The target was a TfoX/Sxy family protein from Larkinella, possibly a single domain of it. Its site comprised several strands, neighbouring loops and part of a helix, with many lysines and arginines around a few methionine and aromatic side chains. The binder was a 119-residue nanobody, whose variable loops are called CDR1, CDR2 and CDR3.

Target sequence: MAYNEKLANRVREELASFPTLEEQTKRGGLSFRIDHKLVVHVKDDELMIRCEKEMTDELSGRPGARPYVMKGRQVMKGWLLIDPVGTSRQADLTDWLIITLAATARAKTTRKRAK

Starting nanobody: QVKLQESGGGLVQPGESLTLSCAVSVRGRIIYIMGWYRQAPGKQREMVASIDDDGDTVYLDSVKGRFTVSRDNTKNTVKLQMNSLKPEDTAIYYCNAVVDYLGDLDEYWGQGTQVTVSS

Predicted complex (target, then binder):
């Protein structure tokens, strides 16, 4: 139950300019949130990110990327796991963060507004 | 608070049908995936069928063509139609839901319902 602190630091530095950035330890990993929405989760040596559902197959073809697979064989469309091959270059990490930021900004919510 | 309530299990003869139903109580959250798992004595729990919020389904190979999963997003219910039941389908069947809240994916389980197919 751990996460790669060097990878987490790289993510933190890329996201540092967002004034609403929050960090939360959860499920043995580190969650990064912007405006209370999860944008990336770092666990072990991997990232979990969001993408547009329709882009899941295409993005899974990139080095180190695969669909998030829930318990057995359910593919979680719109969620990707990125292993160290996919994050070792800073340009690739930046690209994944751009993807998850865009997808998270467009994600639906069902929470009722507080008055 | 998320609660799953299963119904529809029972004892049947080979070749008969059963429909399992599960109601998921949730407020202000998206139920991303709903589905059914089963566990027979001495075996590991396995996914039987699942259905996402777009209606896309996944089935265990041994039940394809015999079982059909469906969901009603208005009532937050998932159903498993089990046709042509075989003794090897005998198991405890569990309702499962994956709930998305602000990007957090949380998994919830029912208590299970027994399905027994006479041998």
């Amino acid at each position: 139950m751990a996460y790669n602190e060097k990878l987490a630091n790289r993510v933190r530095e890329e996201l540092a300019s967002f004034p609403t950035l929050e960090e939360q330890t959860k499920r043995g990993g580190l969650s990064f949130r912007i405006d209370h929405k999860l944008v990336v989760h770092v666990k072990d040596d991997e990232l979990m990110i969001r993408c547009e559902k329709e882009m899941t197959d295409e993005l899974s073809g990139r080095p180190g990327a695969r669909p998030y697979v829930m318990k057995g064989r359910q593919v979680m469309k719109g969620w990707l796991l990125i292993d160290p091959v996919g994050t070792s270059r800073q340009a690739d990490l930046t690209d994944w963060l751009i993807i998850t930021l865009a997808a998270t900004a467009r994600a639906k919510t069902t929470r009722k507004r507080a008055k | 608070q998320v609660k799953l309530q299963e119904s529809g299990g029972g004892l049947v003869q080979p070749g008969e049908s059963l429909t399992l139903s599960c109601a998921v109580s949730v407020r202000g959250r998206i139920i991303y995936i709903m589905g059914w798992y089963r566990q027979a004595p001495g075996k590991q729990r396995e996914m039987v069928a699942s259905i996402d919020d777009d209606g896309d389904t996944v089935y265990l190979d041994s039940v394809k063509g015999r079982f059909t999963v469906s969901r009603d997003n208005t009532k937050n219910t998932v159903k498993l139609q089990m046709n042509s039941l075989k003794p090897e389908d005998t198991a405890i069947y569990y309702c499962n839901a994956v709930v998305d809240y602000l990007g957090d994916l949380d998994e919830y389980w029912g208590q299970g319902t027994q399905v027994t197919v006479s041998s």

All structures and binding effects were computed with a model, and none was measured. Numbering is sequential along each chain and follows no antibody scheme. Every edit was made in the binder, and each variant was compared with the reference, the best design up to that point.

## Variant 1: position 58

Valine 58 in CDR2, which only grazed target Gln74, was changed to aspartate. The variant was predicted to bind more tightly and became the reference. Asp58 made no steady contact, while binder Asp52 moved its salt bridge from target Lys77 to Lys53. Direct contacts did not explain the gain, but extra negative charge may have suited this basic surface.

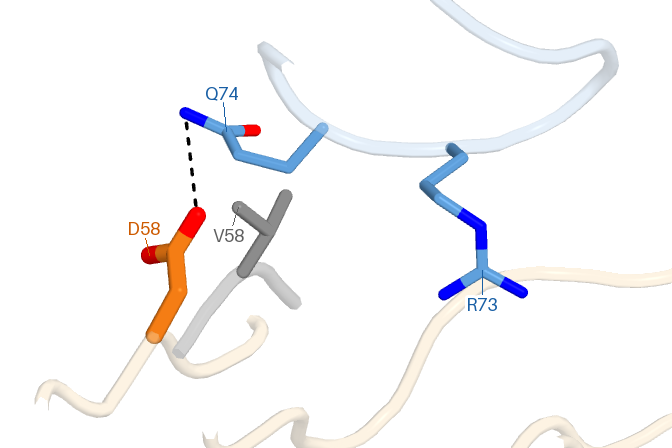
Valine 58 (gray) to aspartate (orange), with target Arg73 and Gln74 (blue). Throughout, dashed lines are the polar contacts of just the one model drawn; the text counts only contacts that most of the models share.

## Variant 2: positions 33 and 104

Isoleucine 33 in CDR1, which rested on target Met76, became alanine. Aspartate 104 in CDR3, salt-bridged to target Lys26 and Arg33, became glutamate. The pair was predicted to impair binding and was dropped. Glu104 kept both bridges, whereas Ala33 had no steady contact. Lost hydrophobic packing was a plausible cause, although the edits were not separated.

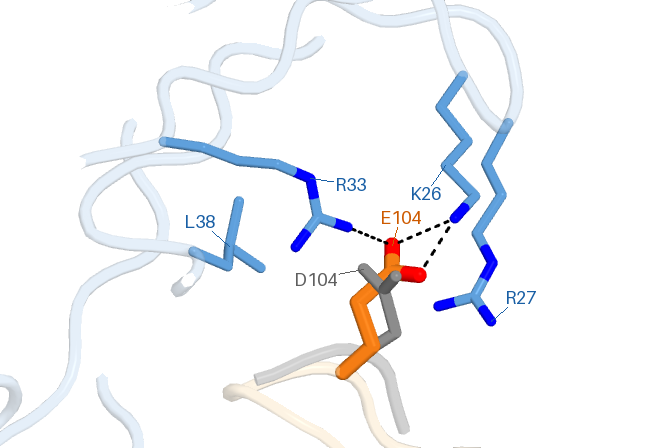
Aspartate 104 to glutamate, with target Lys26, Arg27, Arg33 and Leu38.

## Variant 3: position 100

Aspartate 100 in CDR3, paired with target Arg50, was lengthened to glutamate. Predicted binding was essentially unchanged, and the reference stayed. Glu100 kept the salt bridge, suggesting that either acid could reach the arginine.

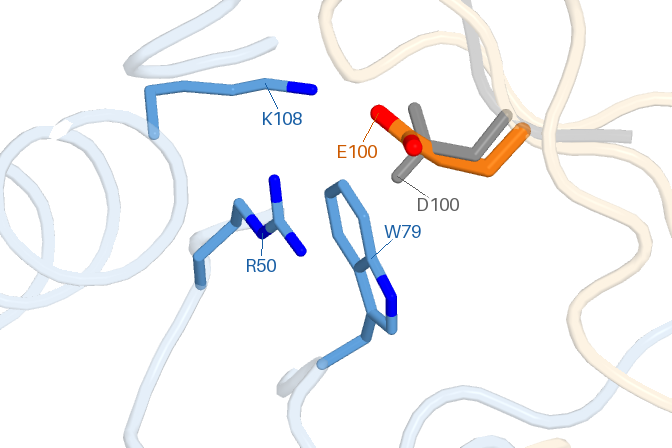
Aspartate 100 to glutamate, with target Arg50, Trp79 and Lys108.

## Variant 4: positions 52 and 53

In CDR2, aspartate 52 became threonine and aspartate 53 became leucine. Both had bridged to target Lys53, and the latter also to target Lys108. This variant was predicted to bind far more weakly and was discarded. Neither replacement made more than a glancing contact, and binder Asp100 lost its bridge to target Arg50. Removing two neighbouring charges probably loosened the wider interface.

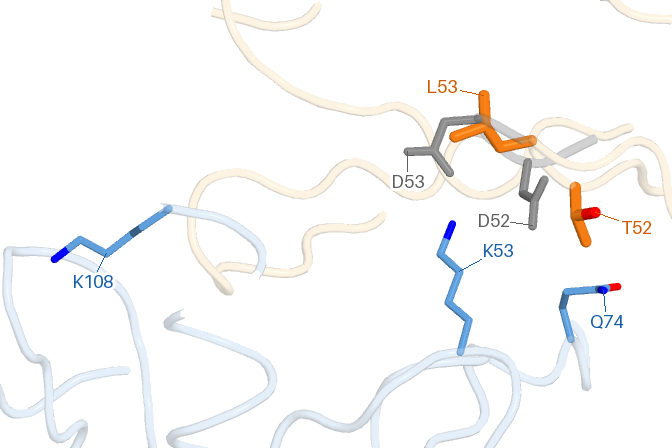
Aspartate 52 to threonine and aspartate 53 to leucine, with target Lys53, Gln74 and Lys108.

## Variant 5: position 54

Aspartate 54 in CDR2, another partner of target Lys53, was changed to proline. By the model, the variant was less likely to bind, and it was not kept. Pro54 only brushed the lysine, and binder Asp53 lost its bridge to it too. The missing charge, and perhaps proline's constraint on the backbone, could account for this.

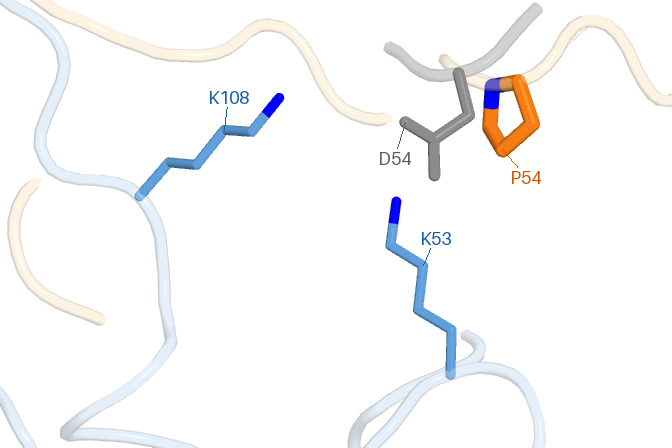
Aspartate 54 to proline, with target Lys53 and Lys108.

## Variant 6: positions 53 and 58

Aspartate 53, bridged to target Lys53 and Lys108, became glutamate, and aspartate 58, which had no steady partner, became threonine. The edits were predicted to impair binding and were set aside. Glu53 held only target Lys53, and Thr58 skimmed target Gln74. Either the lost bridge or the removal of the charge added in variant 1 may have mattered.

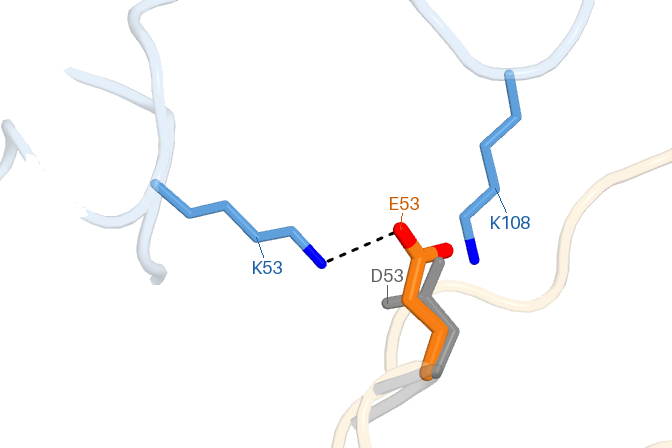
Aspartate 53 to glutamate, with target Lys53 and Lys108.

## Variant 7: position 28

Glycine 28 in CDR1, in marginal contact with target Thr110, was changed to asparagine. The variant was predicted to bind about as well as the reference, which was retained. Asn28 only grazed target Thr110 and Arg111, consistent with a peripheral position.

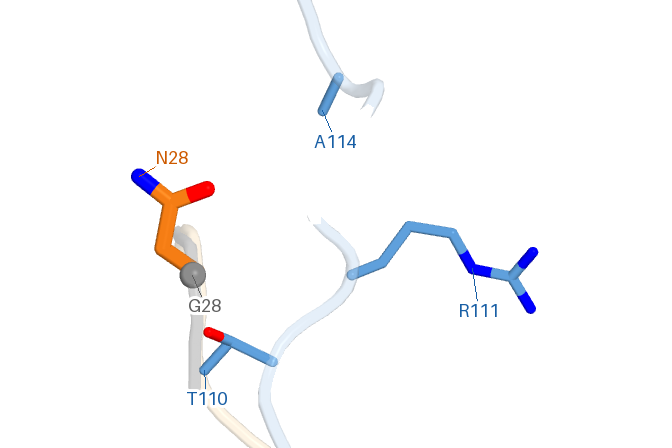
Glycine 28 to asparagine, with target Thr110, Arg111 and Ala114.

## Variant 8: positions 54, 96 and 104

Aspartate 54, paired with target Lys53, became glycine, and aspartate 104, paired with target Lys26 and Arg33, became serine. Asparagine 96 in CDR3, without a steady contact, became histidine. The model made this variant far less likely to bind, and it was dropped. No reliable complex emerged, possibly because two separate charge anchors had been removed together.

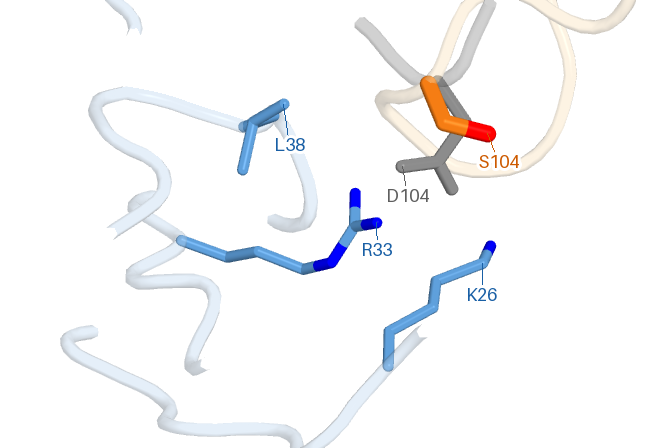
Aspartate 104 to serine, laid onto the reference pose, with target Lys26, Arg33 and Leu38.

## Variant 9: positions 32, 102 and 105

Tyrosine 32 in CDR1, which lay against target Lys53 and Met76 and hydrogen-bonded to the Lys77 backbone, became phenylalanine. In CDR3, leucine 102 and leucine 105 each became isoleucine. The first had packed against target His36 and Lys37, with backbone hydrogen bonds to Arg33 and Leu38; the second had covered target Tyr68, Met76 and Trp79.

The edits were predicted to impair binding severely and were discarded. The model could not place the binder with confidence. Isoleucine branches closer to the backbone than leucine and may have fitted poorly, but the lost tyrosine hydroxyl could also have contributed.

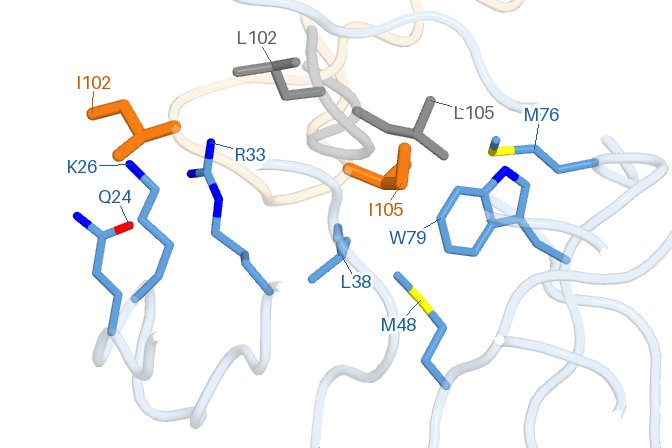
Leucines 102 and 105 to isoleucine, with target residues including Arg33, Leu38, Met76 and Trp79.

## Variant 10: positions 32 and 107

Tyrosine 32, still contacting target Lys53, Met76 and Lys77, became glutamate. Glutamate 107 in CDR3, which lay on target Met70 and bridged to Arg73, became aspartate. Tighter binding was predicted, and this variant became the reference.

Glu32 bridged to target Lys53 while still packing on Met76, and Asp107 switched its bridge to target Lys71. Binder framework residues Tyr37 and Met47 settled against target Lys71 and Arg73, respectively. Binder Asp52 and Asp54 released target Lys53, with Asp52 returning to Lys77. The rearranged charge pairs and added packing may both have helped.

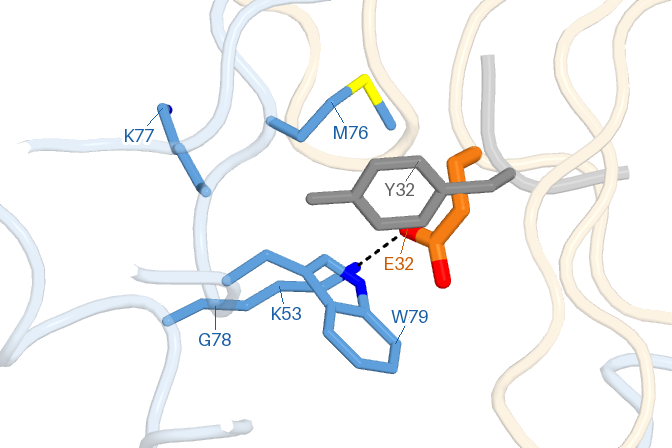
Tyrosine 32 to glutamate, with target Lys53, Met76, Lys77 and Trp79.

## Variant 11: positions 28, 96 and 102

Glycine 28, near target Thr109 and Thr110, became leucine, and asparagine 96, now hydrogen-bonded to target Lys71, became isoleucine. Leucine 102, against target His36 and Lys37, became histidine. The variant was predicted to bind more weakly and was not kept. His102 preserved the backbone hydrogen bonds but left target His36, and Leu28 remained peripheral. Target Lys71 lost its hydrogen bond and its packing with binder Tyr37 and Trp109, which may explain part of the decline.

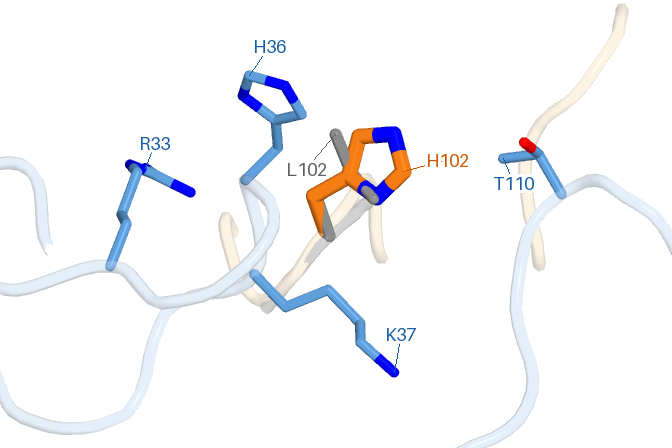
Leucine 102 to histidine, with target Arg33, His36, Lys37 and Thr110.

## Variant 12: positions 27, 103 and 105

Binder arginine 27 in CDR1, which grazed target Lys115, became tyrosine. Glycine 103 in CDR3, close to target Leu38, Arg50 and Trp79, became arginine, as did leucine 105, which covered target Tyr68, Met70, Met76 and Trp79. By the model, binding was far less likely, so the reference stayed. No dependable pose was found. Two bulky cations probably suited neither the hydrophobic patch nor its basic surroundings.

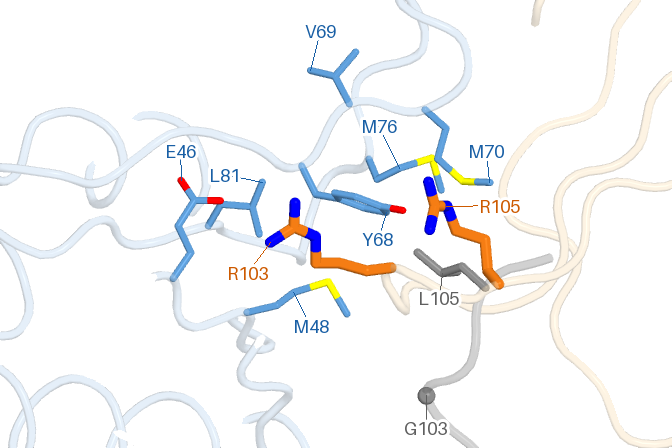
Glycine 103 and leucine 105 to arginine, laid onto the reference pose, with target residues including Met48, Tyr68, Met70 and Met76.

## Variant 13: position 54

Aspartate 54, by now only brushing target Lys77, was changed to glycine. The edit was predicted to impair binding and was dropped. Gly54 had no steady contact, both framework contacts gained in variant 10 disappeared, and binder Asp58 lost a bridge it had formed with target Arg73. As with proline, the result suggested that aspartate supplied useful charge or supported the loop's shape.

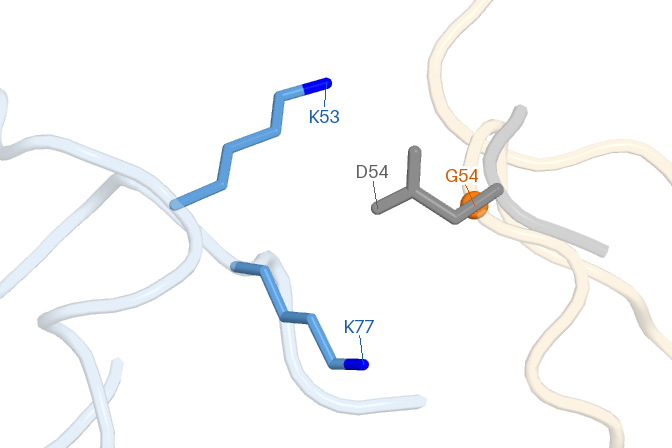
Aspartate 54 to glycine, with target Lys53 and Lys77.

## Variant 14: positions 102 and 103

Leucine 102, against target His36 and Lys37, became phenylalanine, and glycine 103, near target Leu38, Arg50 and Trp79, became arginine. Far weaker binding was predicted, and the pair was discarded. The binder shifted, placing Phe102 on target Leu38, Met48 and Trp79 and breaking the backbone pairing with Leu38. Arg103 made a backbone hydrogen bond to target Lys26. The added bulk probably displaced CDR3.

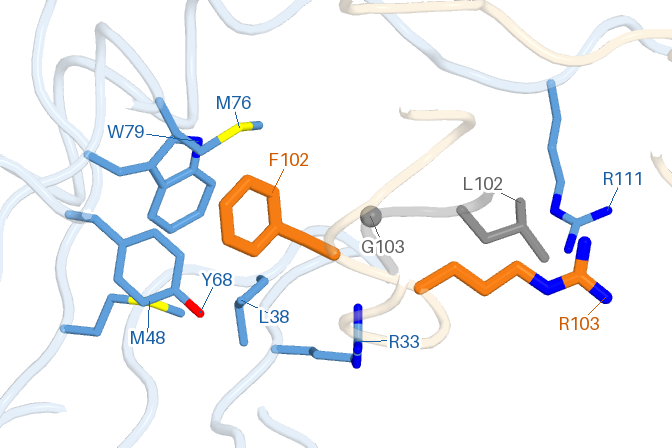
Leucine 102 to phenylalanine and glycine 103 to arginine, with the earlier binder laid onto the variant's pose and target residues including Arg33, Leu38, Met48 and Trp79.

## Variant 15: position 103

Glycine 103, lightly contacting target Leu38, Arg50 and Trp79, was changed to alanine. The variant was far less likely to bind, by the model, and was not kept. One added methyl group left no credible complex, suggesting that the position lacked room for a side chain or needed a backbone conformation favored by glycine.

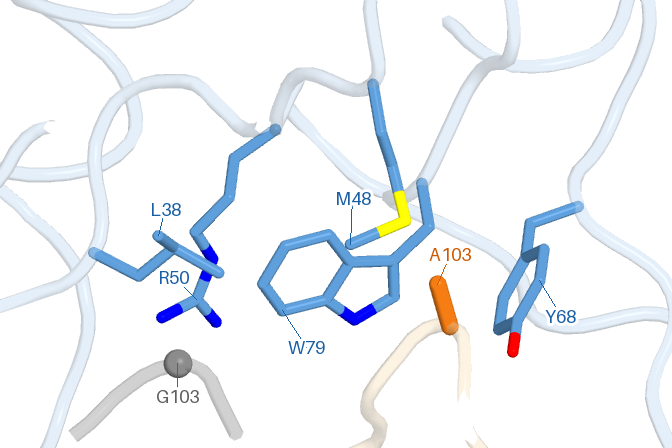
Glycine 103 to alanine, laid onto the reference pose, with target Leu38, Met48, Arg50, Tyr68 and Trp79.

## Variant 16: position 53

Aspartate 53, bridged to target Lys53, became serine. The edit was predicted to leave binding about the same, and the reference stayed. Ser53 only grazed the lysine, but binder Asp54 gained a bridge to target Lys77. With binder Glu32 also pairing with target Lys53, this aspartate may have become dispensable.

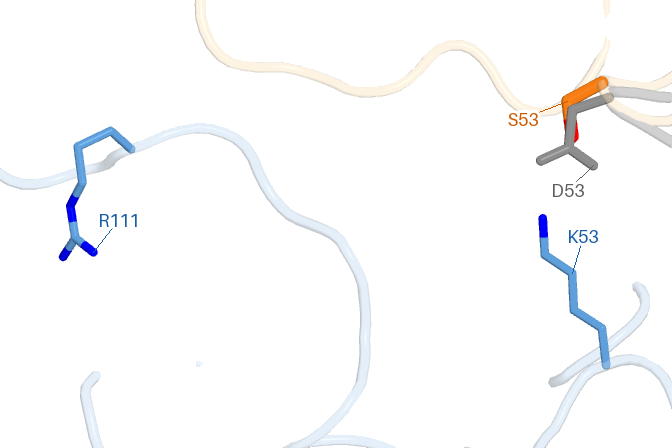
Aspartate 53 to serine, with target Lys53 and Arg111.

## Variant 17: positions 58, 104 and 107

Aspartate 58, paired with target Arg73, and aspartate 104, paired with target Lys26 and Arg33, each became serine. Aspartate 107, paired with target Lys71, reverted to glutamate. The variant was predicted to bind much more weakly and was dropped. All three positions lost their salt bridges, a combined loss that probably explained the result.

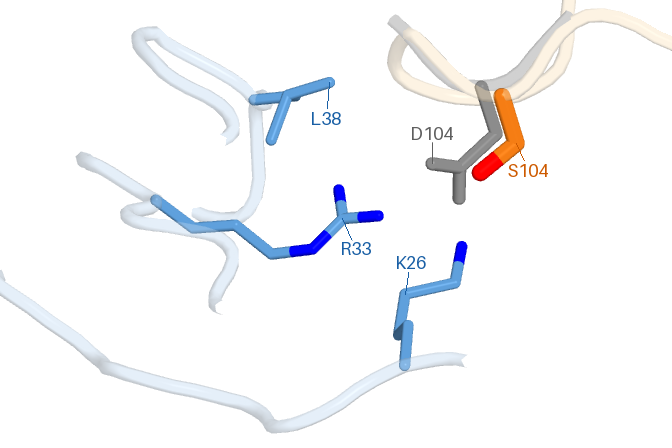
Aspartate 104 to serine, with target Lys26, Arg33 and Leu38.

## Variant 18: positions 56 and 104

Aspartate 56 in CDR2, bridged to target Lys77, became glutamate, and aspartate 104, bridged to target Lys26 and Arg33, became glutamine. The pair was predicted to impair binding greatly and was set aside. Glu56 scarcely contacted its lysine, and Gln104 kept only a hydrogen bond to target Arg33. A neutral amide was probably a poor substitute for an acid between two cations, although both edits removed bridges.

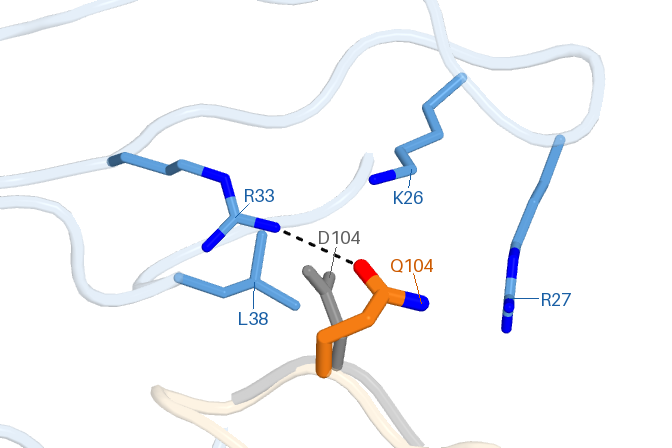
Aspartate 104 to glutamine, with target Lys26, Arg27, Arg33 and Leu38.

## Variant 19: positions 29, 101 and 106

Arginine 29 in CDR1 became phenylalanine and tyrosine 101 in CDR3 became glutamate; neither had held a steady contact. Aspartate 106 in CDR3, which grazed target Met70, became glutamate. Together the edits were predicted to improve binding, and they were kept. Glu106 bridged to target Lys26 and Arg27, Phe29 brushed target Thr109, and Glu101 had no steady partner. Glutamate's longer reach and the more negative net charge were both plausible contributors.

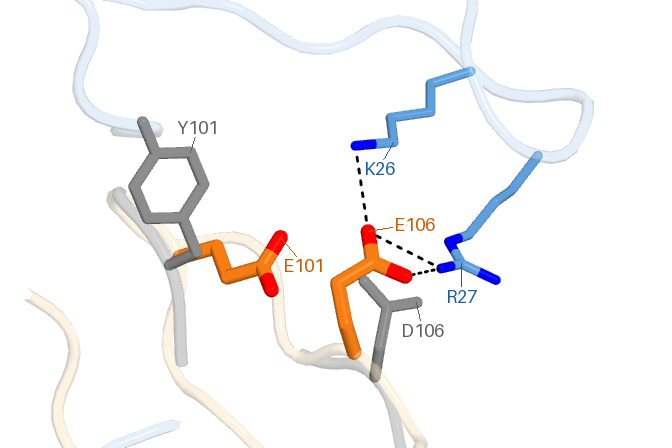
Tyrosine 101 and aspartate 106 to glutamate, with target Lys26 and Arg27.

## Final design and interface preferences

Variant 19 was the best overall, with a confidently modelled interface, and was predicted to bind far more tightly than the starting nanobody. It carried the edits of variants 1, 10 and 19: Phe29, Glu32, Asp58, Glu101, Glu106 and Asp107.

Final sequence: QVKLQESGGGLVQPGESLTLSCAVSVRGFIIEIMGWYRQAPGKQREMVASIDDDGDTDYLDSVKGRFTVSRDNTKNTVKLQMNSLKPEDTAIYYCNAVVDELGDLEDYWGQGTQVTVSS

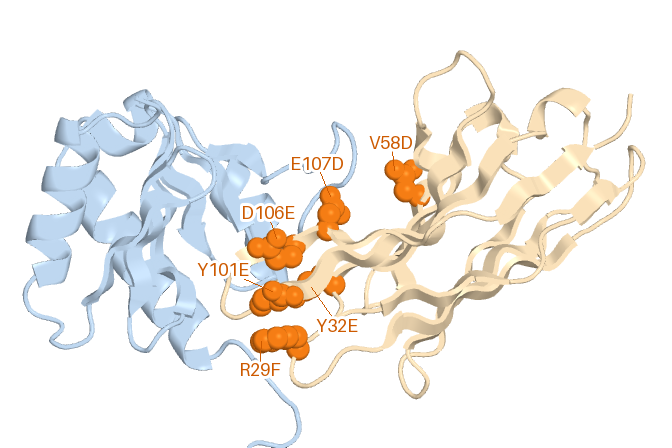
The final complex, with the target in pale blue, the binder in pale orange and side chains that differ from the start as orange spheres.

The predictions favored an acidic binder, and every improvement made its net charge more negative. In CDR1 and CDR2, binder Glu32 and Asp53 paired with target Lys53, binder Asp52, Asp54 and Asp56 with target Lys77, and binder Asp58 with target Arg73. In CDR3, binder Asp100 met target Arg50, binder Asp104 and Glu106 engaged target Lys26, Arg27 and Arg33 between them, and binder Asp107 met target Lys71. Single edits showed that position 54 preferred aspartate to glycine or proline, whereas position 100 accepted either acid and position 53 tolerated serine once Glu32 was present.

Among these charges, the predictions favored hydrophobic residues of particular shapes: binder Leu105 over target Tyr68, Met70, Met76 and Trp79, binder Ile33 on target Met76, and binder Leu102 with its backbone paired to target Leu38. These three and Asp104 were edited only in combination, so their individual importance remained an inference. The model disfavored variants that removed several acids at once, neutralized position 104 or put arginine into the tip of CDR3, and at position 103 it strongly preferred glycine even to alanine.